# Shaping a nanobody against a MobA/VirD2-like nuclease domain

The target was a MobA/VirD2-like nuclease domain-containing protein from Pseudomonadota, and the sequence used may represent just one domain of it. The binding site combined an exposed strand with neighbouring helices and loops. The binder was a 120-residue nanobody, whose three variable loops are called CDR1, CDR2 and CDR3.

Target sequence: MILKGSQRGGAKQLARHLLNTAENEHVHVHELRGFMADDLEAAFQEAYAVSRGTRARQFLFSLSMNPPLQENVPTHTFEMAIEAVEQKLGLDGQPRAVVFHEKEGRRHAHVVWSRIDT

Starting nanobody: QVQLQESGGGLVQPGGSLRLSCAASGSTSNIYSMGWYRQAPGKQREQVATINDSGDIYYADSVKGRFTISRDNAKNTVYLQMNSLKPEDTAVYYCNALTRLSSRDYSQSWGQGTQVTVSS

Predicted starting complex, target first:
């Protein structure tokens, strides 16, 4: 599984980027943990609003998780990998979003954590 | 389901202009965003421009200032005005629509593509 992480600002841009992709047939917002909002754009704008009480300009951490092309990875395997990375990065308990992108039954995941400690 | 029909591609000289159109039909009331992607031979498909249901617009850095996306909601049609065309803009241009199925689920639809060739 290929993992790529980056720090992000720009809540609206990131939400739209996660929803608008070049090759996917379906996008599913699997989880919105620790947000009051119930959609992705509103959740990231919520994190932005909290960030304005801090000096954090890149207040989100984004991770893409891409399994090998011929693997069909079940949801619990993604969830286990997400938890392992979360613990390693010290992001336990932070608000997070998990988004699946699917094409031809193959999925990859994008995970976004708020980096703001409240 | 949403069906997309592109038009307006063709052959043009460097520095010229083209206007692409994409008409959406079918279940169009739930379209969250529409936009344009392009794919040159041997390259990955890349996002060019999008416009969502709130009117927020994105442009790829390579086309900022030269391309303009617009939408006619009455016709469920998006346009891409392409000015100052360069040979690097040669590609098949695909229309895309992202349909909101629920607050958590989105589906993409693609057009068949229209060829744009910028050559002297």
């Amino acid at each position: 599984m290929i993992l790529k992480g980056s720090q992000r600002g720009g809540a609206k841009q990131l939400a739209r980027h996660l929803l608008n992709t070049a090759e996917n047939e379906h996008v599913h917002v699997h989880e919105l943990r620790g947000f009051m909002a119930d959609d992705l754009e509103a959740a990231f704008q919520e994190a932005y609003a909290v960030s304005r009480g801090t000096r954090a300009r890149q207040f989100l951490f984004s991770l893409s998780m891409n399994p090998p092309l011929q693997e069909n990875v079940p949801t619990h395997t993604f969830e286990m990998a997400i938890e392992a990375v979360e613990q390693k990065l010290g992001l336990d308990g932070q608000p997070r979003a998990v988004v699946f992108h699917e094409k031809e039954g193959r999925r990859h995941a994008h995970v976004v954590w708020s980096r703001i400690d409240t | 389901q949403v069906q997309l029909q592109e038009s307006g591609g063709g052959l043009v000289q460097p520095g010229g202009s083209l206007r692409l159109s994409c008409a959406a039909s079918g279940s169009t009331s739930n379209i969250y965003s529409m936009g344009w992607y392009r794919q040159a031979p041997g390259k990955q498909r890349e996002q060019v421009a999008t416009i969502n249901d709130s009117g927020d617009i994105y442009y790829a850095d390579s086309v900022k200032g030269r391309f303009t996306i617009s939408r006619d909601n009455a016709k469920n049609t998006v346009y891409l005005q392409m000015n100052s065309l360069k040979p690097e803009d040669t590609a098949v241009y695909y229309c895309n629509a992202l349909t909101r199925l629920s607050s958590r689920d989105y589906s993409q639809s693609w057009g068949q593509g229209t060829q744009v060739t910028v050559s002297s």

All structures and binding effects described here were predicted by computation, and none was measured. Residues are numbered sequentially along each chain, without an antibody numbering scheme. Each trial was compared with the reference, meaning the best design up to that point.

In the starting model, the binder's CDR3 ran alongside the target strand. Its Arg104, Tyr106 and Gln108 made backbone-to-backbone hydrogen bonds with target Val29, Val27 and Glu25, respectively. Nearby, binder Tyr32, Leu98 and Tyr106 gathered around target Leu19.

## The Leu19 patch and the adjoining strand

Trial 1 made the CDR3 change L98A, and the modelled interaction got weaker. Binder Leu98 had rested against target Leu19, whereas alanine only grazed target Asn20. Contacts from binder Tyr37 to target Thr21 and from binder Gln108 to the target's Asn24 backbone also disappeared. A methyl group was probably too short to cover this hydrophobic spot.

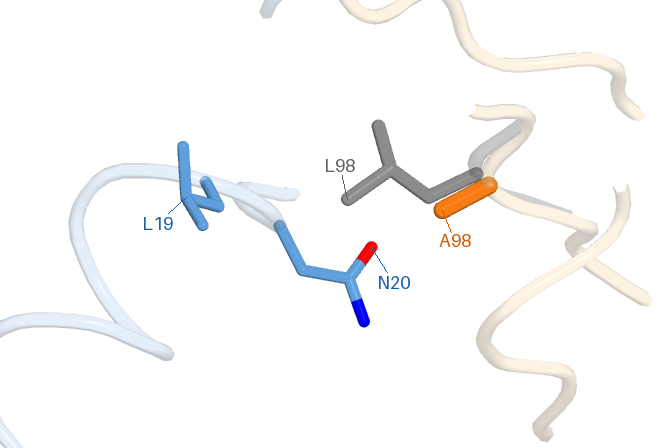
L98A beside target Leu19 and Asn20, with the old side chain in gray, the new one in orange and target residues in blue. These views use one predicted model apiece and draw its polar contacts as dashes; only those that persist from model to model count as bonds in the text.

Trial 2, D105L, was disfavored by the calculation. Binder Asp105 had both lain against target His28 and hydrogen-bonded to it. Leucine preserved the packing but had no polar group for the bond, which suggested that covering the histidine was not enough.

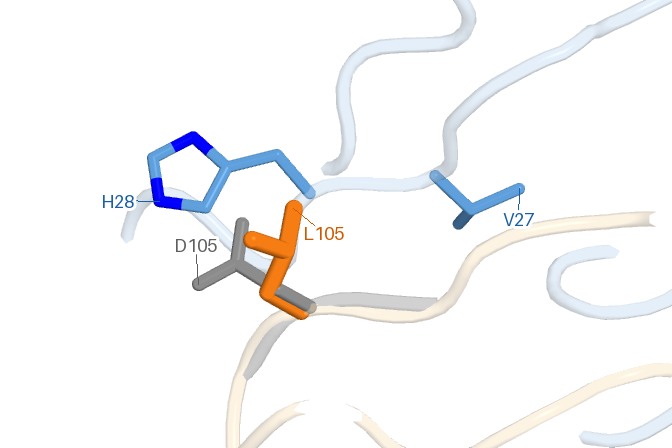
D105L with target Val27 and His28.

Trial 3 combined N52P, D56N, D105S and Y106D and gave a large predicted loss. The binder could no longer be placed reliably, so only the old contacts offered clues. Binder Asn52 had lacked a steady partner, but Asp56 had formed a salt bridge with target Lys12, Asp105 had bonded to target His28, and Tyr106 had covered target Leu19. Neutralizing a salt bridge and putting a charge beside a leucine were both plausible costs, though neither was tested alone. The starting design remained the reference.

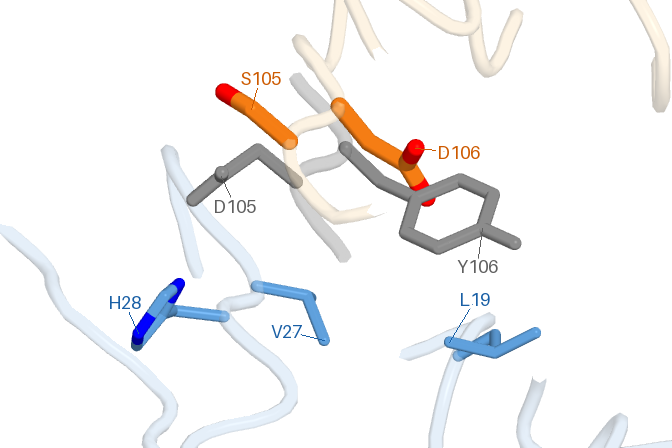
Y106D and D105S, with the variant laid onto the earlier pose beside target Leu19, Val27 and His28.

## Target Arg16, Asn20 and the ends of the strand

In trial 4, the CDR2 change N52W made the modelled interaction stronger. Where asparagine had made no lasting contact, tryptophan lay against target Arg16. A broad aromatic ring suits both the flat, charged end of arginine and its hydrocarbon stem, which may explain the gain. Elsewhere, binder Asp56 no longer sat near the like charge of target Glu41. N52W was carried forward.

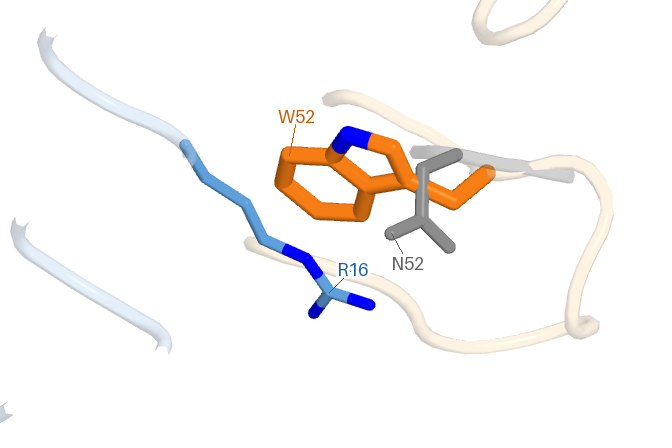
N52W with target Arg16.

Trial 5 introduced R104Y, with a predicted loss. Tyrosine kept the backbone hydrogen bonds and the packing against target Val29 and Leu32. It lacked arginine's salt bridge to target Asp38 and its bond to that residue's backbone, and binder Ser103 also let go of Asp38. The position appeared to need a positive, hydrogen-bonding tip as well as bulk.

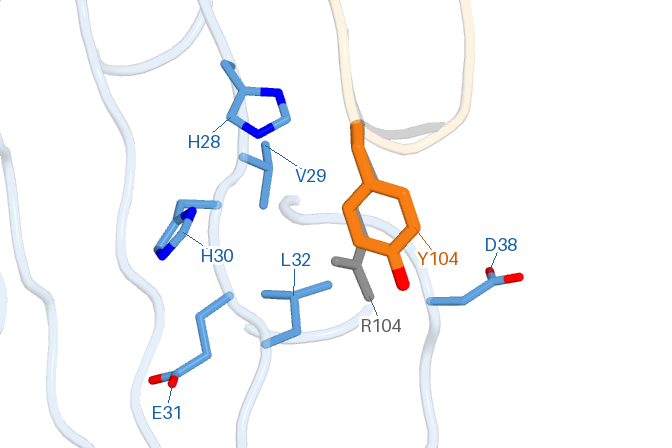
R104Y with the target strand from His28 to Leu32, and Asp38.

Trial 6 paired S33E with S107T, and the calculation favored the result. Both serines had only brushed the target. Binder Glu33 now lay against target Asn20 and hydrogen-bonded to it, while binder Thr107 bonded to the backbone of target Glu25. Glutamate offers more reach, and threonine's branched side chain suits an extended strand, so either could have helped. Several neighbouring contacts shifted too. Both changes joined N52W in the reference.

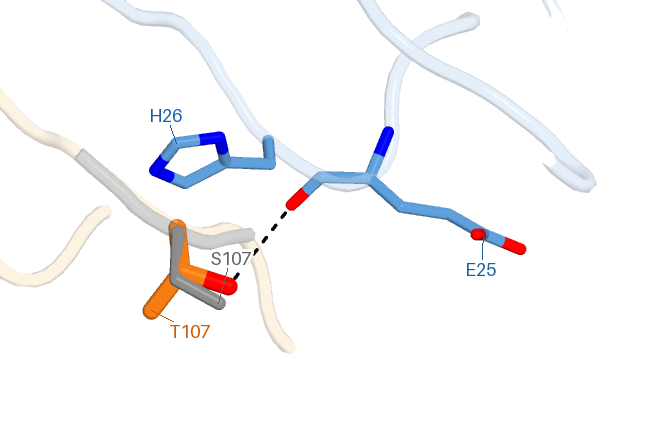
S107T with target Glu25 and His26.

Y32L and N96S, tested together in trial 7, weakened the modelled interaction. Binder Tyr32 had touched target Leu19 and hydrogen-bonded to target Glu41, while binder Asn96 had bonded to target Asn20. Neither replacement held a steady contact. Both were probably too short, even though leucine remained hydrophobic and serine remained polar.

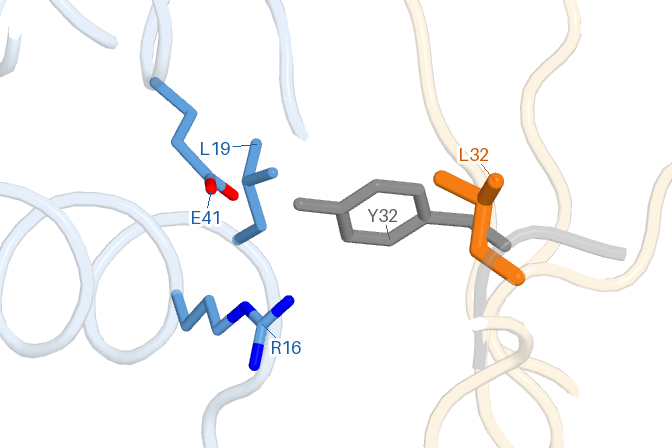
Y32L with target Arg16, Leu19 and Glu41.

Trial 8 applied R104Y to the updated reference, and the calculation again disfavored it. The backbone pairing with target Val29 survived, but the links to target Asp38 were lost, this time along with the packing against target Leu32. A loss in both backgrounds strengthened the inference that arginine's reach to Asp38 mattered.

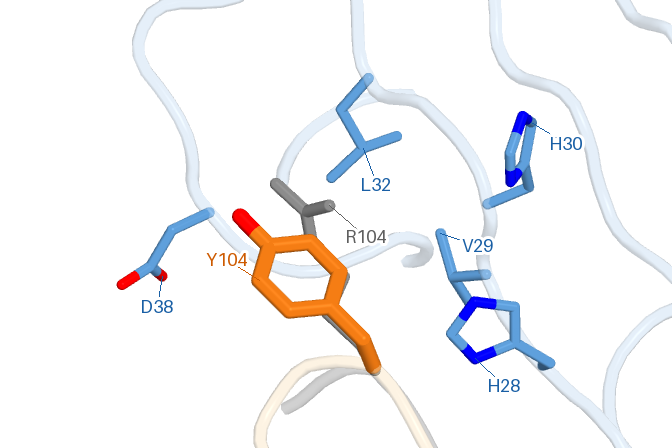
R104Y with target His28, Val29, His30, Leu32 and Asp38.

## The centre of the interface and its rim

Trial 9 brought together Y32H, D56E, L98F and R104H, and the modelled interaction became much weaker. No dependable arrangement of the complex emerged. In the reference, binder Tyr32 and Leu98 had flanked target Leu19, Asp56 had paired with target Lys12 and Arg16, and Arg104 had paired with target Asp38. These changes might look conservative, but each altered length or shape, and histidine is mostly uncharged at neutral pH. Their individual effects could not be separated.

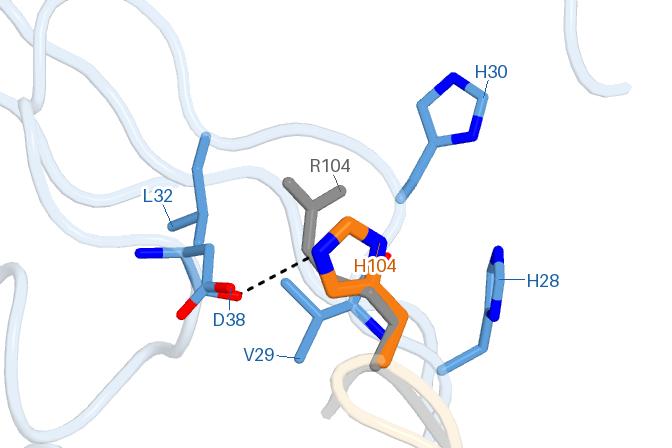
R104H with target His28, Val29, His30, Leu32 and Asp38.

In trial 10, N96H, R104L, D105E and Y106E were strongly disfavored by the calculation. The original residues had engaged target Asn20, Leu19, Asp38 and much of the strand, whereas the variant had no trustworthy placement. Removing a positive charge and adding a negative one may have suited this partly acidic surface poorly, and glutamate was an unlikely substitute for a ring against Leu19.

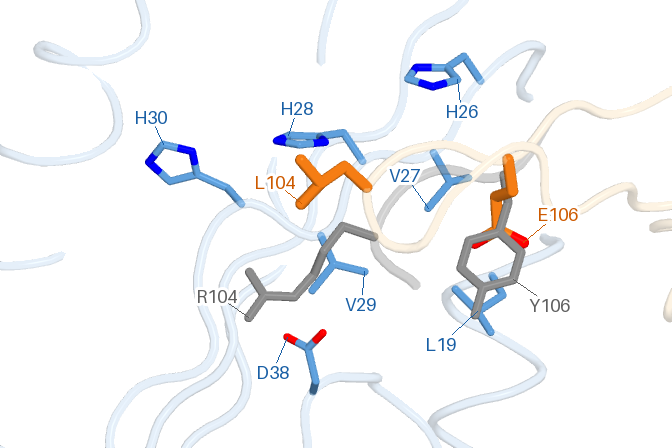
R104L and Y106E, with the variant laid onto the earlier pose near target Leu19, His26 to His30, and Asp38.

Trial 11 made the changes T28I, N30S, R100N and L101T and produced a predicted gain. None of these binder positions touched the target steadily before or after, so direct contacts did not explain the result. Elsewhere, binder Arg45 gained a bond to the backbone of target Ala22, Ser103 settled against target Asp39, and the Arg104 backbone bonded to target His28. Binder Asp105 lost touch with target His26, and Thr107 lost its bond to target Glu25. A small adjustment of the loops was one possible cause of the gain. All four changes entered the reference.

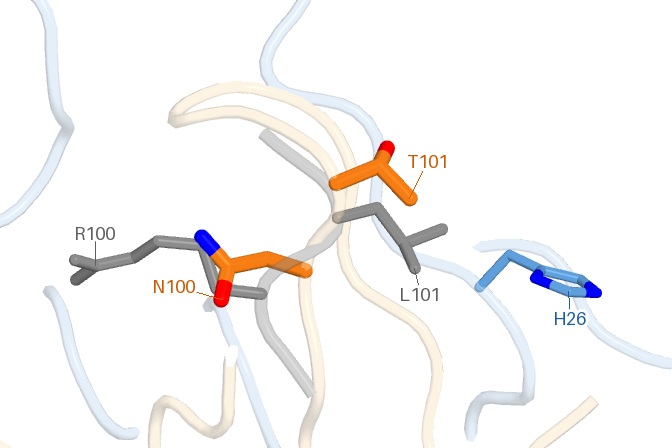
R100N and L101T with target His26.

A trial of S30I, W52S, T107Y and Q108R, trial 12, ended in a large predicted loss. Binder position 30 still had no steady partner, and Ser52 scarcely reached target Arg16. Binder Tyr107 lay against target His26 without the hydrogen bond that threonine had made there. Arg108 kept the backbone pairing with target Glu25 and found target Asn20 and Thr21, but gave up the bond to Asn24. Binder Tyr32 also slipped off target Leu19. The new contacts apparently did not make up for those lost.

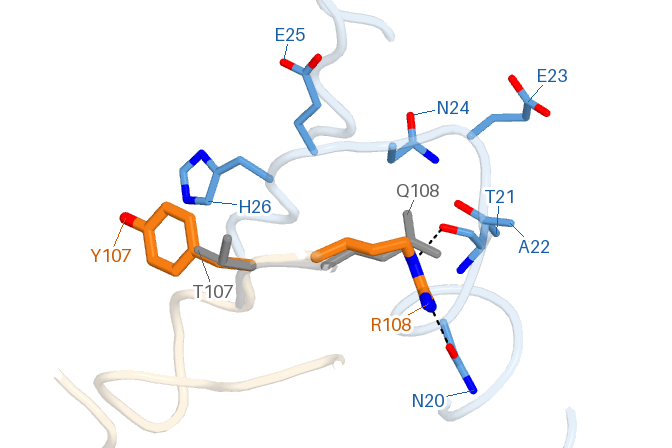
Q108R and T107Y along the target segment from Asn20 to His26.

Trial 13 combined Y32F, N96Q, L98Y and Y106E, leaving the modelled interaction far weaker. All the binder side chains around target Leu19 had been replaced, and the nanobody adopted a different pose. Its Phe32 and Glu106 now met target Arg8, Tyr98 met target Gln13, and Gln96 had no steady partner. The new salt bridge between Glu106 and Arg8 thus came with the loss of the original Leu19 contacts, a reminder to check the pose before valuing an attractive contact.

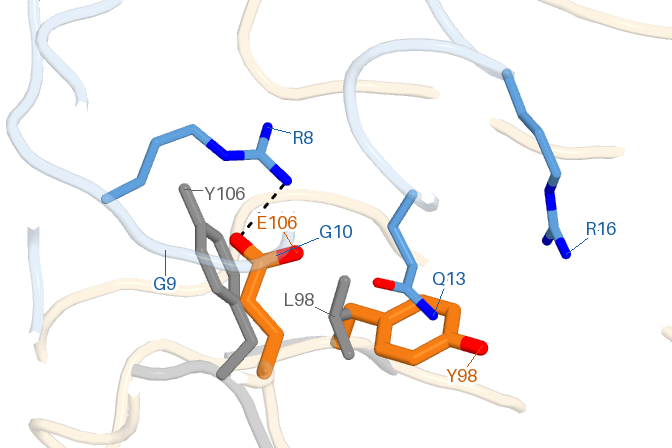
Y106E and L98Y, with the old binder laid onto the new pose near target Arg8, Gly9, Gly10, Gln13 and Arg16.

## The acidic loop and the polar contacts

In trial 14, S103T left the modelled interaction essentially unchanged. Threonine retained serine's bond to the backbone of target Asp38 and its contact with Asp39, but lost the bond to the Asp38 side chain. That bond seemed either to contribute little or to be offset by the added methyl group. The reference kept Ser103.

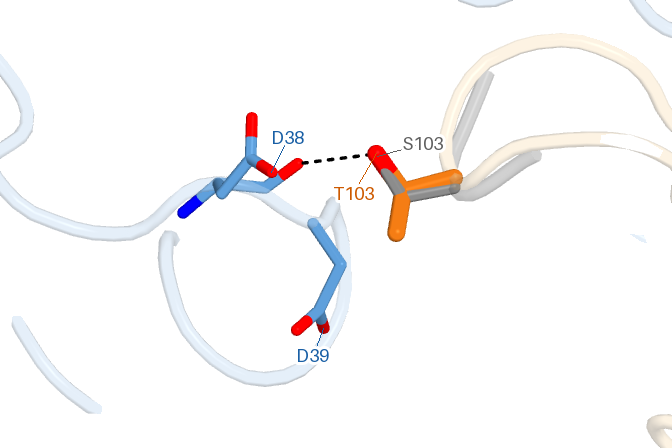
S103T with target Asp38 and Asp39.

Trial 15 tested Y32F, W52L, S103F and R104G, which the calculation strongly disfavored. The complex was too uncertain for new contacts to be read. Chemically, the changes removed the hydroxyl groups that had faced target Glu41 and Asp38, the ring against target Arg16, and the whole arginine side chain that had spanned target Val29, Leu32 and Asp38. Glycine may also have loosened CDR3, but no single change could be blamed.

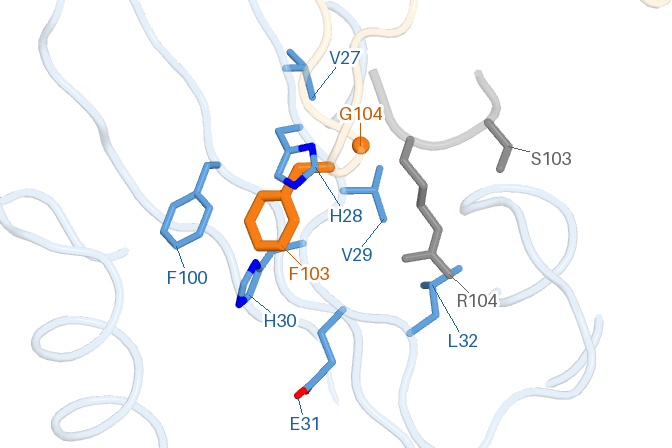
R104G and S103F, with the variant laid onto the earlier pose beside target Val27 to Leu32 and target Phe100.

Trial 16 restored two starting residues through E33S and T107S, and the modelled interaction got weaker. Binder Glu33 and Thr107 had supplied hydrogen bonds and packing at target Asn20 and His26, respectively, while the serines made only glancing contact. This agreed with trial 6 and supported keeping the pair, although it still did not show which member mattered more.

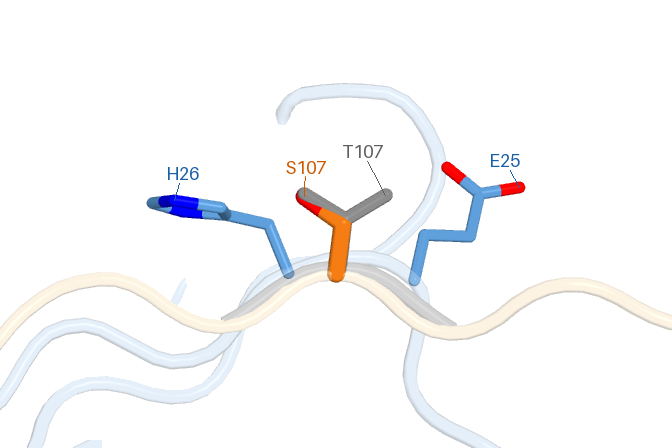
T107S with target Glu25 and His26.

## The whole interface

The best design was the reference established in trial 11, carrying T28I, N30S, S33E, N52W, R100N, L101T and S107T. Its modelled interaction was far stronger than that of the starting nanobody, and its interface was predicted with confidence.

Final nanobody: QVQLQESGGGLVQPGGSLRLSCAASGSISSIYEMGWYRQAPGKQREQVATIWDSGDIYYADSVKGRFTISRDNAKNTVYLQMNSLKPEDTAVYYCNALTNTSSRDYTQSWGQGTQVTVSS

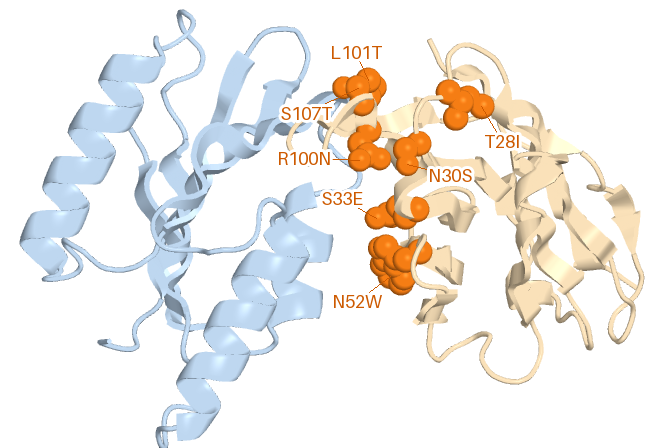
The final complex, with the target in pale blue, the binder in pale orange and side chains that differ from the start as orange spheres.

The predictions favored a binder whose CDR3 paired with the target strand through the backbone at positions 104, 106 and 108. Arginine was preferred at binder position 104, where it could lie across target Val29 and Leu32 and still reach Asp38. Position 105 did better with a hydrogen-bonding partner for target His28, and position 103 accepted either serine or threonine.

Beside the strand, the favored arrangement enclosed target Leu19 with binder Tyr32, Leu98 and Tyr106. It placed an aromatic Trp52 against target Arg16 and an acidic Asp56 near target Lys12 and Arg16. Polar Glu33 and Asn96 met target Asn20, and Thr107 met target His26. The evidence for binder positions 32, 33, 56, 96, 106, 107 and 108 came only from combined changes, as did the gain from loop residues outside the interface.

The calculation argued against shrinking binder Leu98 to alanine, making Asp105 hydrophobic or trading Arg104 for tyrosine. Its largest predicted losses came when several established contacts were altered at once.